The surface this nanobody covers on its target, an Asp23/Gls24 family envelope stress response protein, consists of one face of a helix, the edge of a neighbouring β-strand and the loops beside them. Structures and outcomes here are all computed, and none has been tested by experiment.

Target sequence: MRAVPAEGLAPAAHRGVLQIGGRVVEKIAARAAREATTEVAPDTVLRAPKAGATMHHDHATVNLDVDVPYPGPVVEIARTIRQRVRADVEYLTGMPVVRVDVTVARLTRGGHGKRRVQ

Starting nanobody: QVQLQESGGGLVQAGGSLRVSCAASGRTSSIAITAWFRQAPGKEREFLAAMTSEGDKIYGDSVRGRFTISRDYAKNSVDLQLDGLRPEDTAVYYCAAMERVSDDFPPSEFDYWGQGTQVTVSS

Predicted starting complex, target first:
Amino acid sequence: MRAVPAEGLAPAAHRGVLQIGGRVVEKIAARAAREATTEVAPDTVLRAPKAGATMHHDHATVNLDVDVPYPGPVVEIARTIRQRVRADVEYLTGMPVVRVDVTVARLTRGGHGKRRVQ
Amino acid sequence: QVQLQESGGGLVQAGGSLRVSCAASGRTSSIAITAWFRQAPGKEREFLAAMTSEGDKIYGDSVRGRFTISRDYAKNSVDLQLDGLRPEDTAVYYCAAMERVSDDFPPSEFDYWGQGTQVTVSS
Repeated sequence: MRAVPAEGLAPAAHRGVLQIGGRVVEKIAARAAREATTEVAPDTVLRAPKAGATMHHDHATVNLDVDVPYPGPVVEIARTIRQRVRADVEYLTGMPVVRVDVTVARLTRGGHGKRRVQ
Repeated sequence: QVQLQESGGGLVQAGGSLRVSCAASGRTSSIAITAWFRQAPGKEREFLAAMTSEGDKIYGDSVRGRFTISRDYAKNSVDLQLDGLRPEDTAVYYCAAMERVSDDFPPSEFDYWGQGTQVTVSS
């Protein structure tokens, strides 16, 4: 005679749903922006990017305040930062990012001049 | 071809505010960057701010926190809000546009220019 074991504890003893806070999104965004700016301007000391996030139920909006070396490809750098921040926030948090607003608050002289292939 | 027209200049007391607007007409879908410059008497044109077609904003050093660039969708214009005006802000304010992304924003990179709008700040 074998008794069938009673299994299946209710999952209510586990912690509740993990929520992604705006501070986490801001930290990821600022780090991603710094990594992107370091990649494009390795020889220029830039202030750390600032990031803000507005959290919604099912998505986020990010705003960035960055410094960019000048002269240089400022618009392409802004595009690179936007793409990197969106990708990293979405990958690490699973939160859709529907907009990343980039503001270049300062053009920092002292970067390398860009050479163009003609 | 693109045409640019500035408006909103005028006389204002120190500490006051003005909003200058840049309306574009013609082949506006080709515009990649719209920018504001100013030129005081005896000075070179000075970059103030730019907006890309993607909505990115770029500020020059001289406007730290006092000027704000924006797009006005109701007027279909690129505007520059001038706050905390000082007599040294007295200049002709120019709108400019370019069709291609550039490495920097000297006046020589801009293909189209408006005629300018005078901003005069009294003591």

Numbering runs sequentially along each chain, without an antibody scheme. The binder's CDR2 pairs backbone to backbone with target Val102 and Val104 and reaches across to the helix, which presents Val74, Val75, Ala78, Arg79 and Arg82. CDR3 lies against the target loop around Tyr70. Each round modifies the incumbent, the best design so far, and is compared with it.

## Round 1: Positions 52 and 101

Thr52Arg/Val101Ala replaces two binder residues that rest against target Val75. The modelled interaction gets much weaker, and the variant has no reliable placement. Arginine probably fits poorly beside a valine on a positively charged helix, while alanine offers less nonpolar surface; either could be responsible.

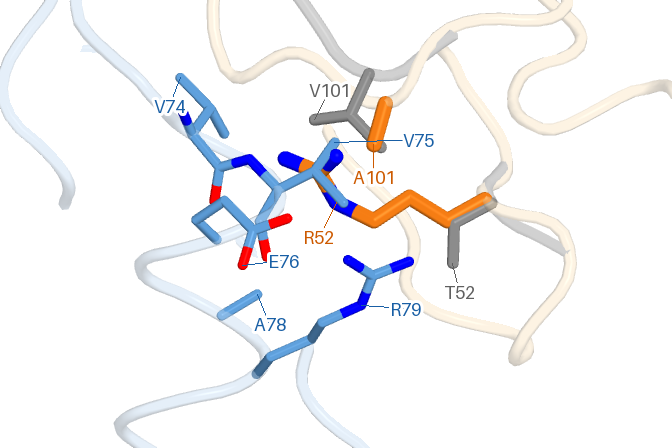
Thr52Arg/Val101Ala overlaid on the incumbent's pose near target Val75 and Arg79, with old side chains gray, new ones orange and target residues blue. Here and below, any dashes link polar atoms that lie close in one sampled model; some don't hold up in repeat predictions, and the text doesn't count them.

## Round 2: Position 58

Ile58Thr changes the CDR2 side chain lying among target Val74, Val104 and Leu107. Predicted affinity is far lower, and the binding mode becomes uncertain. Threonine keeps the β-branch but is shorter and polar, so this hydrophobic patch seems to need fuller nonpolar cover.

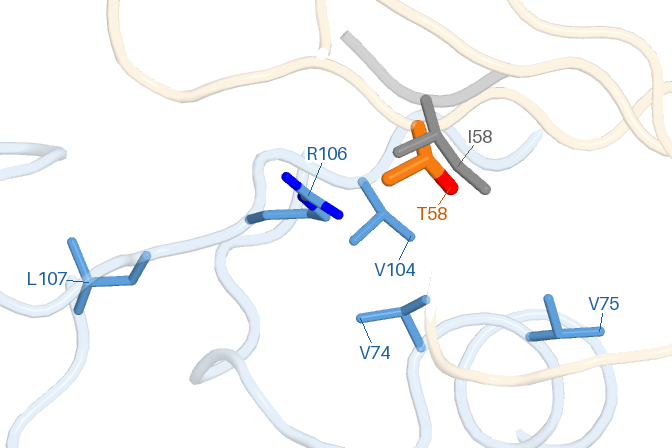
Ile58Thr with target Val74, Val104 and Leu107.

## Round 3: Positions 58 and 105

Ile58Leu/Phe105Tyr combines an isomer of that isoleucine with a replacement in CDR3, where Phe105 touches target Val74 and makes a backbone hydrogen bond to Tyr70. The pair is disfavored by the calculation. Leu58 keeps Val74 and Val104 but loses Leu107. Tyr105 retains the hydrogen bond and leans on Tyr70 instead of Val74, while binder Asp104 loses Tyr70. Thinner coverage of the hydrophobic patch may explain the loss.

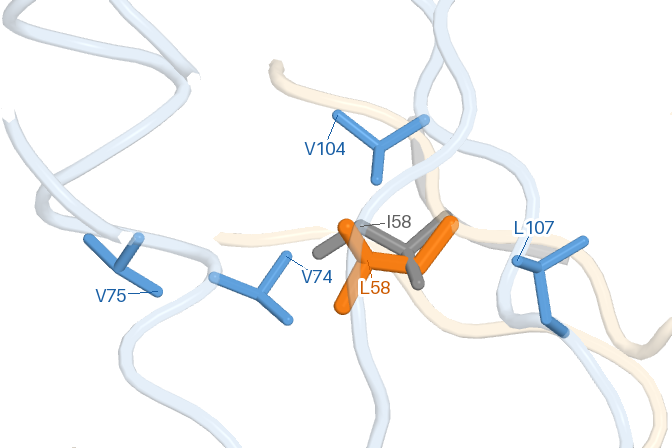
Ile58Leu with target Val74, Val104 and Leu107.

## Round 4: Positions 58 and 104

In Ile58Thr/Asp104Asn, threonine again faces the patch, and the CDR3 aspartate lying against target Tyr70 and Pro71 becomes neutral. This is expected to hurt badly. No dependable pose emerges, as with Ile58Thr alone, so we learn little about the asparagine except that it offers no rescue.

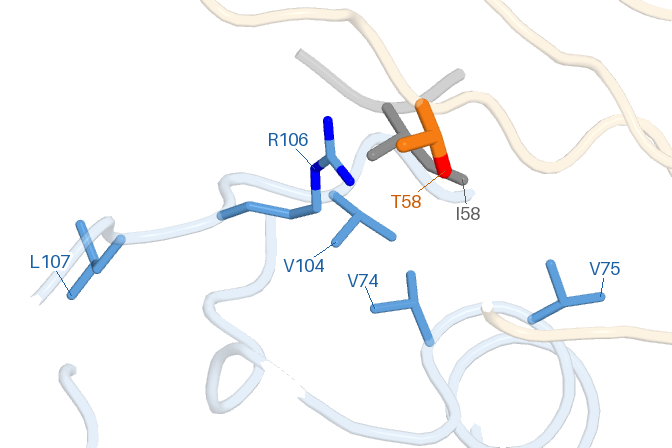
Ile58Thr with target Val74, Val75, Val104 and Leu107.

## Round 5: Positions 102 and 105

Ser102Thr/Phe105Tyr enlarges a CDR3 serine that just grazes target Gly72 and adds a hydroxyl to the ring beside Val74. Predicted affinity is lower, and the placement is doubtful. Tyr105 has now appeared in two losing designs, which makes it suspect, but neither isolates it.

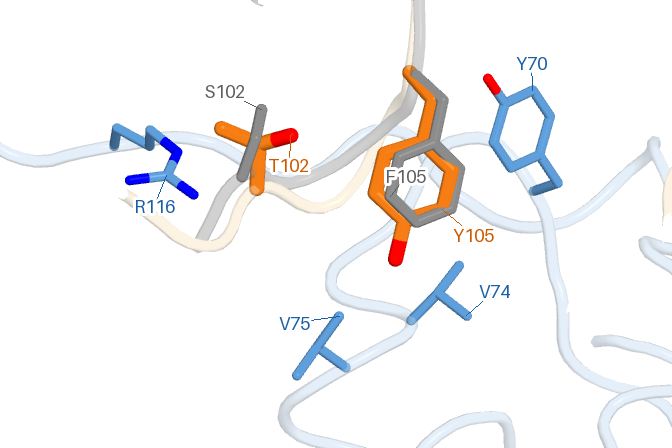
Ser102Thr/Phe105Tyr overlaid on the incumbent's pose near target Tyr70, Val74 and Val75.

## Round 6: Positions 52 and 101

Thr52Tyr/Val101Pro returns to the binder residues flanking target Val75. The calculation strongly disfavors the variant and cannot settle on a pose. A large ring may crowd the helix, or proline may distort CDR3.

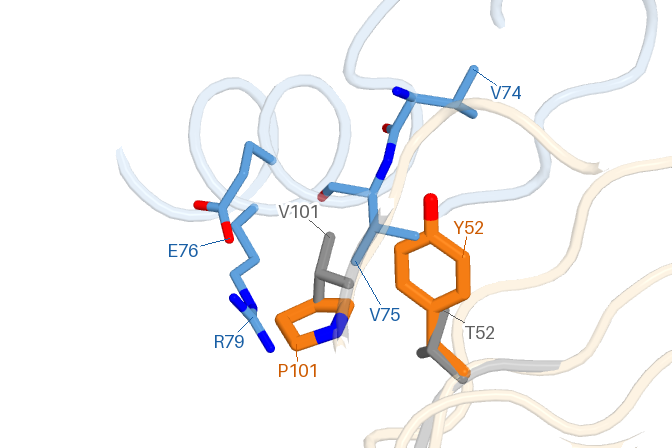
Thr52Tyr/Val101Pro overlaid on the incumbent's pose near target Val74, Val75 and Arg79.

## Round 7: Positions 59 and 105

Tyr59Leu/Phe105Ser removes two aromatic rings. Binder Tyr59 lies against target Thr103 and pairs its backbone with Val104, while Phe105 contacts Val74 and Tyr70. The modelled interaction gets far weaker, with no trustworthy pose. Both new residues could still form backbone hydrogen bonds, so lost side-chain packing is the likelier cause.

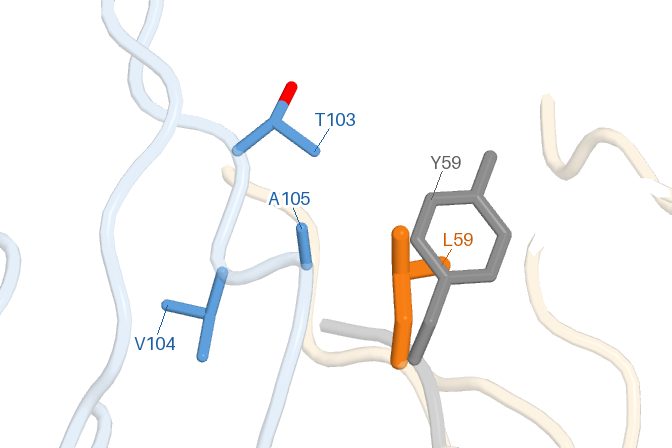
Tyr59Leu overlaid on the incumbent's pose beside target Thr103, Val104 and Ala105.

## Round 8: Position 52

Thr52Ile makes the CDR2 residue beside target Val75 larger and fully nonpolar. The replacement is expected to hurt. Ile52 still touches Val75, so the contacts do not explain the result. Space may be tight, or the threonine hydroxyl may support the loop.

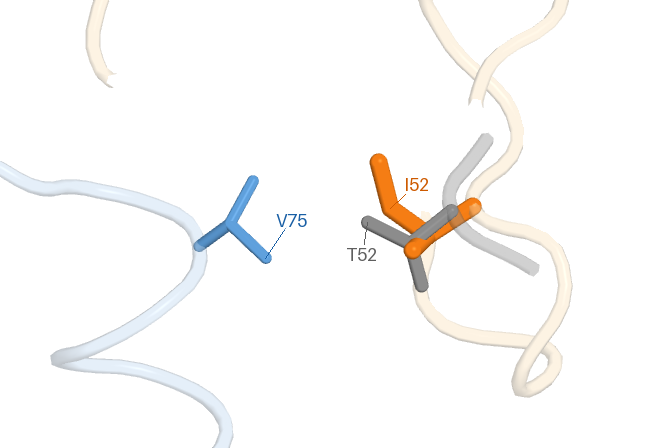
Thr52Ile beside target Val75.

## Round 9: Positions 52 and 57

Thr52Asn/Lys57Glu alters the same Val75 contact and reverses the charge of a binder residue whose backbone bonds to target Val102 and Val104. Predicted affinity falls steeply, and the complex is no longer well defined. Asparagine may suit the valine poorly, or glutamate may unsettle the paired strand; their effects cannot be separated.

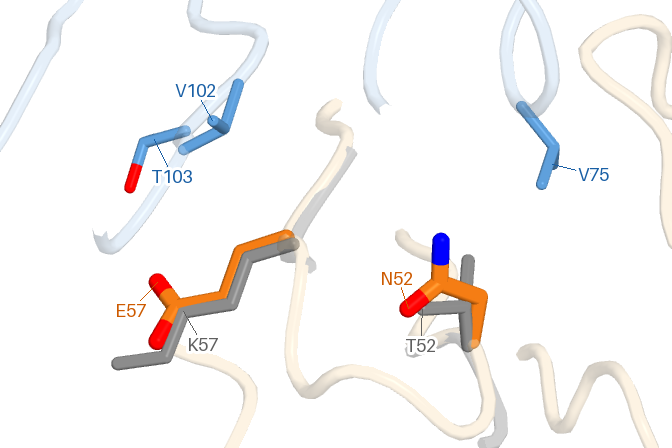
Thr52Asn/Lys57Glu overlaid on the incumbent's pose near target Val75, Val102 and Thr103.

## Round 10: Position 56

Asp56Phe replaces a CDR2 residue that touches target Ala78 and forms a salt bridge with Arg82. The modelled interaction gets much stronger, and this variant becomes the incumbent. The ring contacts Val75, Ala78, Arg79, Arg82 and Val102, spanning helix and strand, although binder Thr52 loses touch with Val75.

The arginines make this site look suited to an acid, but their long aliphatic stems, together with the valines and alanine, offer a broad nonpolar surface. Burying it is probably worth more than the salt bridge, especially as binder Glu54 still pairs with both arginines.

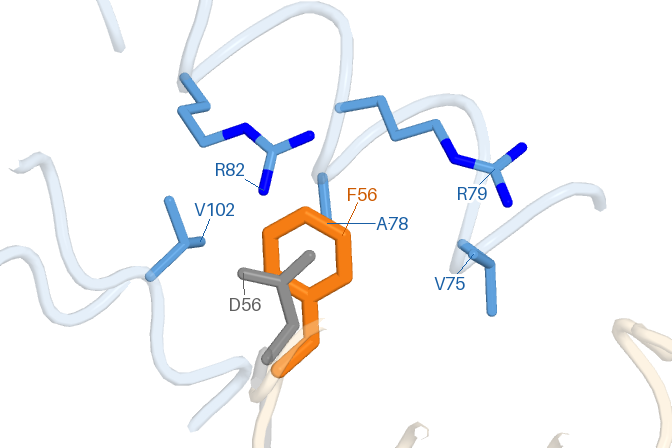
Asp56Phe with target Val75, Ala78, Arg79, Arg82 and Val102.

## Round 11: Position 102

Ser102Ala removes the hydroxyl from a CDR3 residue that now only brushes target Val75. Predicted affinity is essentially unchanged, and the incumbent keeps its serine. Ala102 has no persistent target contact, suggesting that the hydroxyl contributes little.

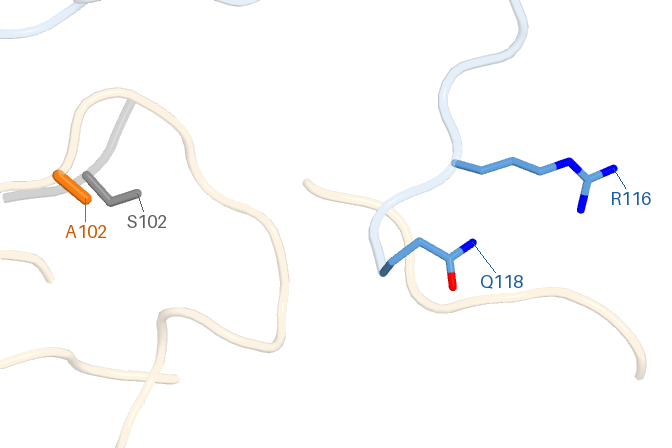
Ser102Ala with target Arg116 and Gln118.

## Round 12: Positions 104 and 105

Asp104Ile/Phe105Leu changes adjacent CDR3 residues. In the incumbent, Asp104 skims target Tyr70, Pro71 and Gly72, while Phe105 rests on Tyr70 and keeps its backbone hydrogen bond there. The pair is favored by the calculation and is carried forward.

Leu105 gives up the hydrogen bond but contacts both Tyr70 and Leu107, and Ile104 lightly touches Leu107. Binder Asp103 leaves Gly72, and framework Arg64 is no longer close to the like-charged target Arg106. Better nonpolar cover of Leu107 is a plausible explanation, though neither replacement can take the credit alone.

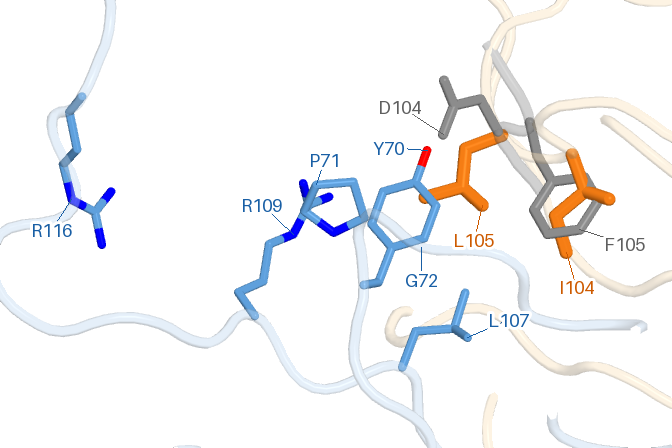
Asp104Ile/Phe105Leu with target Tyr70, Pro71, Gly72 and Leu107.

## Round 13: Positions 54 and 56

Glu54Ile/Phe56Gly removes the binder's salt bridges to target Arg79 and Arg82, along with the ring between helix and strand. Predicted affinity is much lower, and no convincing pose remains. CDR2 has presumably lost most of its hold on the helix, though the glutamate's share is unknown.

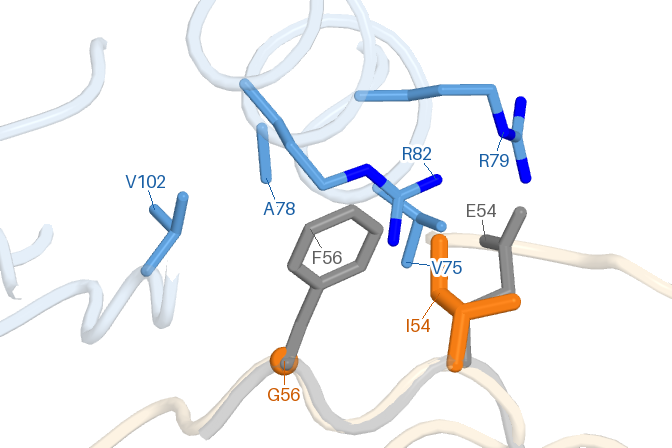
Glu54Ile/Phe56Gly overlaid on the incumbent's pose near target Ala78, Arg79, Arg82 and Val102.

## Round 14: Position 58

Ile58His puts an imidazole where isoleucine meets target Val74, Val104 and Leu107. It is expected to hurt greatly, and the placement becomes unreliable. Together with the threonine result, this suggests that the patch rejects polar side chains, whether smaller or bulkier.

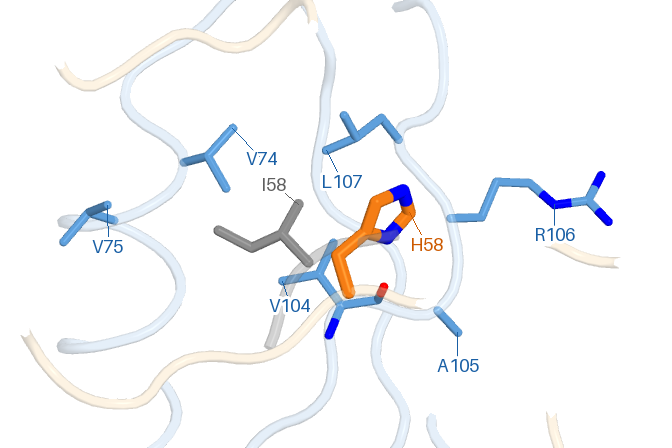
Ile58His with target Val74, Val104 and Leu107.

## Round 15: Positions 56 and 103

Phe56Asp/Asp103Ser restores the original aspartate in place of the ring on the helix and changes a CDR3 residue that now touches and hydrogen-bonds to target Tyr70. The modelled interaction gets much weaker. Asp56 regains the Arg82 salt bridge but otherwise touches only Ala78. Ser103 contacts Pro73 instead of Tyr70, and binder Arg64 again approaches target Arg106. Losing the ring could explain much of this, and the broken Tyr70 bond may add to it.

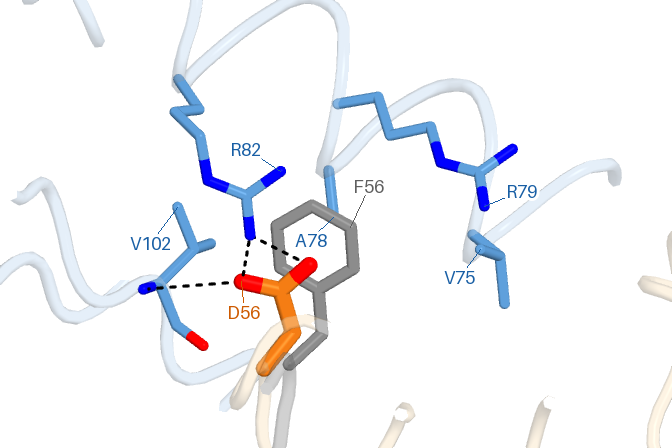
Phe56Asp with target Val75, Ala78, Arg79, Arg82 and Val102.

## Round 16: Positions 56 and 106

Phe56Asp/Pro106Glu pairs the same reversion with replacement of a CDR3 proline that makes only glancing contact with target Tyr70. The calculation disfavors it, though less severely than the previous variant. Asp56 again meets Ala78 and Arg82, and Glu106 gains a hydrogen bond to Tyr70. That bond apparently cannot repay the lost aromatic packing.

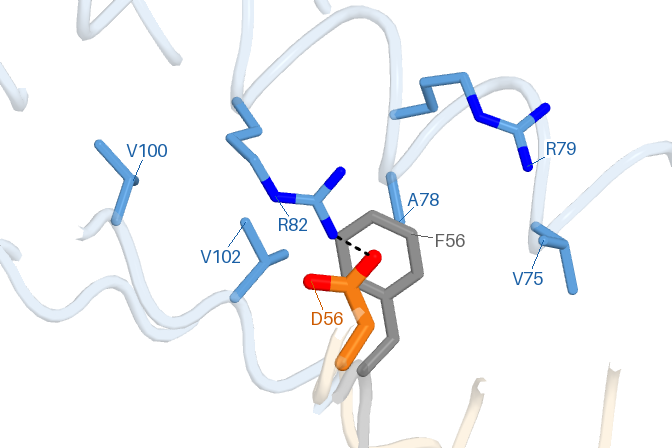
Phe56Asp with target Ala78, Arg82, Val100 and Val102.

## Round 17: Positions 29 and 110

Ser29Phe/Phe110Tyr changes one residue in CDR1 and one in CDR3, neither in sustained contact with the target. Predicted affinity is higher, and the variant becomes the incumbent. The new side chains also stay clear of the target, and binder Arg64 returns to the vicinity of target Arg106, so the contacts do not account for the gain. An indirect effect on loop conformation is possible.

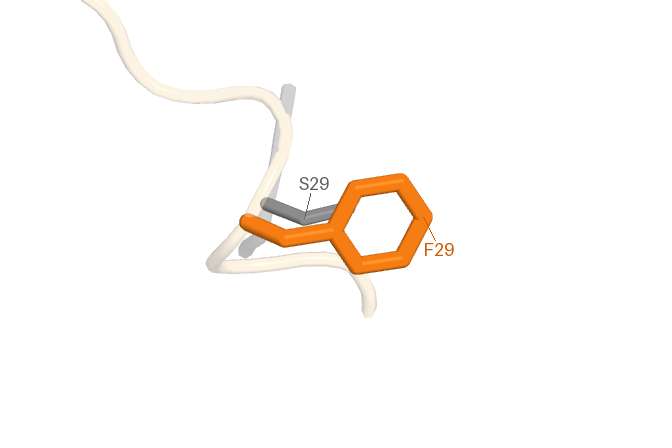
Ser29Phe, with no target residue near enough to be drawn.

## What this target wants

The best design overall carries Ser29Phe/Asp56Phe/Asp104Ile/Phe105Leu/Phe110Tyr. Its interface is confidently modelled, and its predicted affinity is far higher than that of the starting nanobody.

Final nanobody: QVQLQESGGGLVQAGGSLRVSCAASGRTFSIAITAWFRQAPGKEREFLAAMTSEGFKIYGDSVRGRFTISRDYAKNSVDLQLDGLRPEDTAVYYCAAMERVSDILPPSEYDYWGQGTQVTVSS

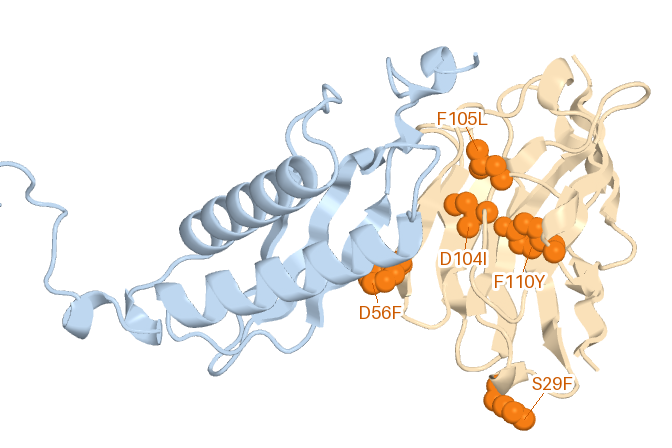
The final complex, with the target pale blue, the binder pale orange and side chains that differ from the start as orange spheres.

The predictions favor a CDR2 that pairs with the target strand through binder Lys57 and Tyr59 and places hydrophobic side chains on the surface alongside. The clearest preferences are for phenylalanine at 56, between the helix and target Val102, and isoleucine at 58, against Val74, Val104 and Leu107. Threonine at 52 does better than isoleucine, and with binder Val101 it covers target Val75. Glu54 complements target Arg79 and Arg82, although it was never changed alone.

In CDR3, the calculation favors the aliphatic Ile104/Leu105 pair near target Leu107 and Tyr70, with binder Asp103 retained to hydrogen-bond to Tyr70. Position 102 accepts serine or alanine, and Phe29/Tyr110 is favored as a pair for reasons the contacts leave open. The changes to avoid, on these predictions, are polar residues at 58, extra bulk at 52, and giving up the ring at 56 for a salt bridge.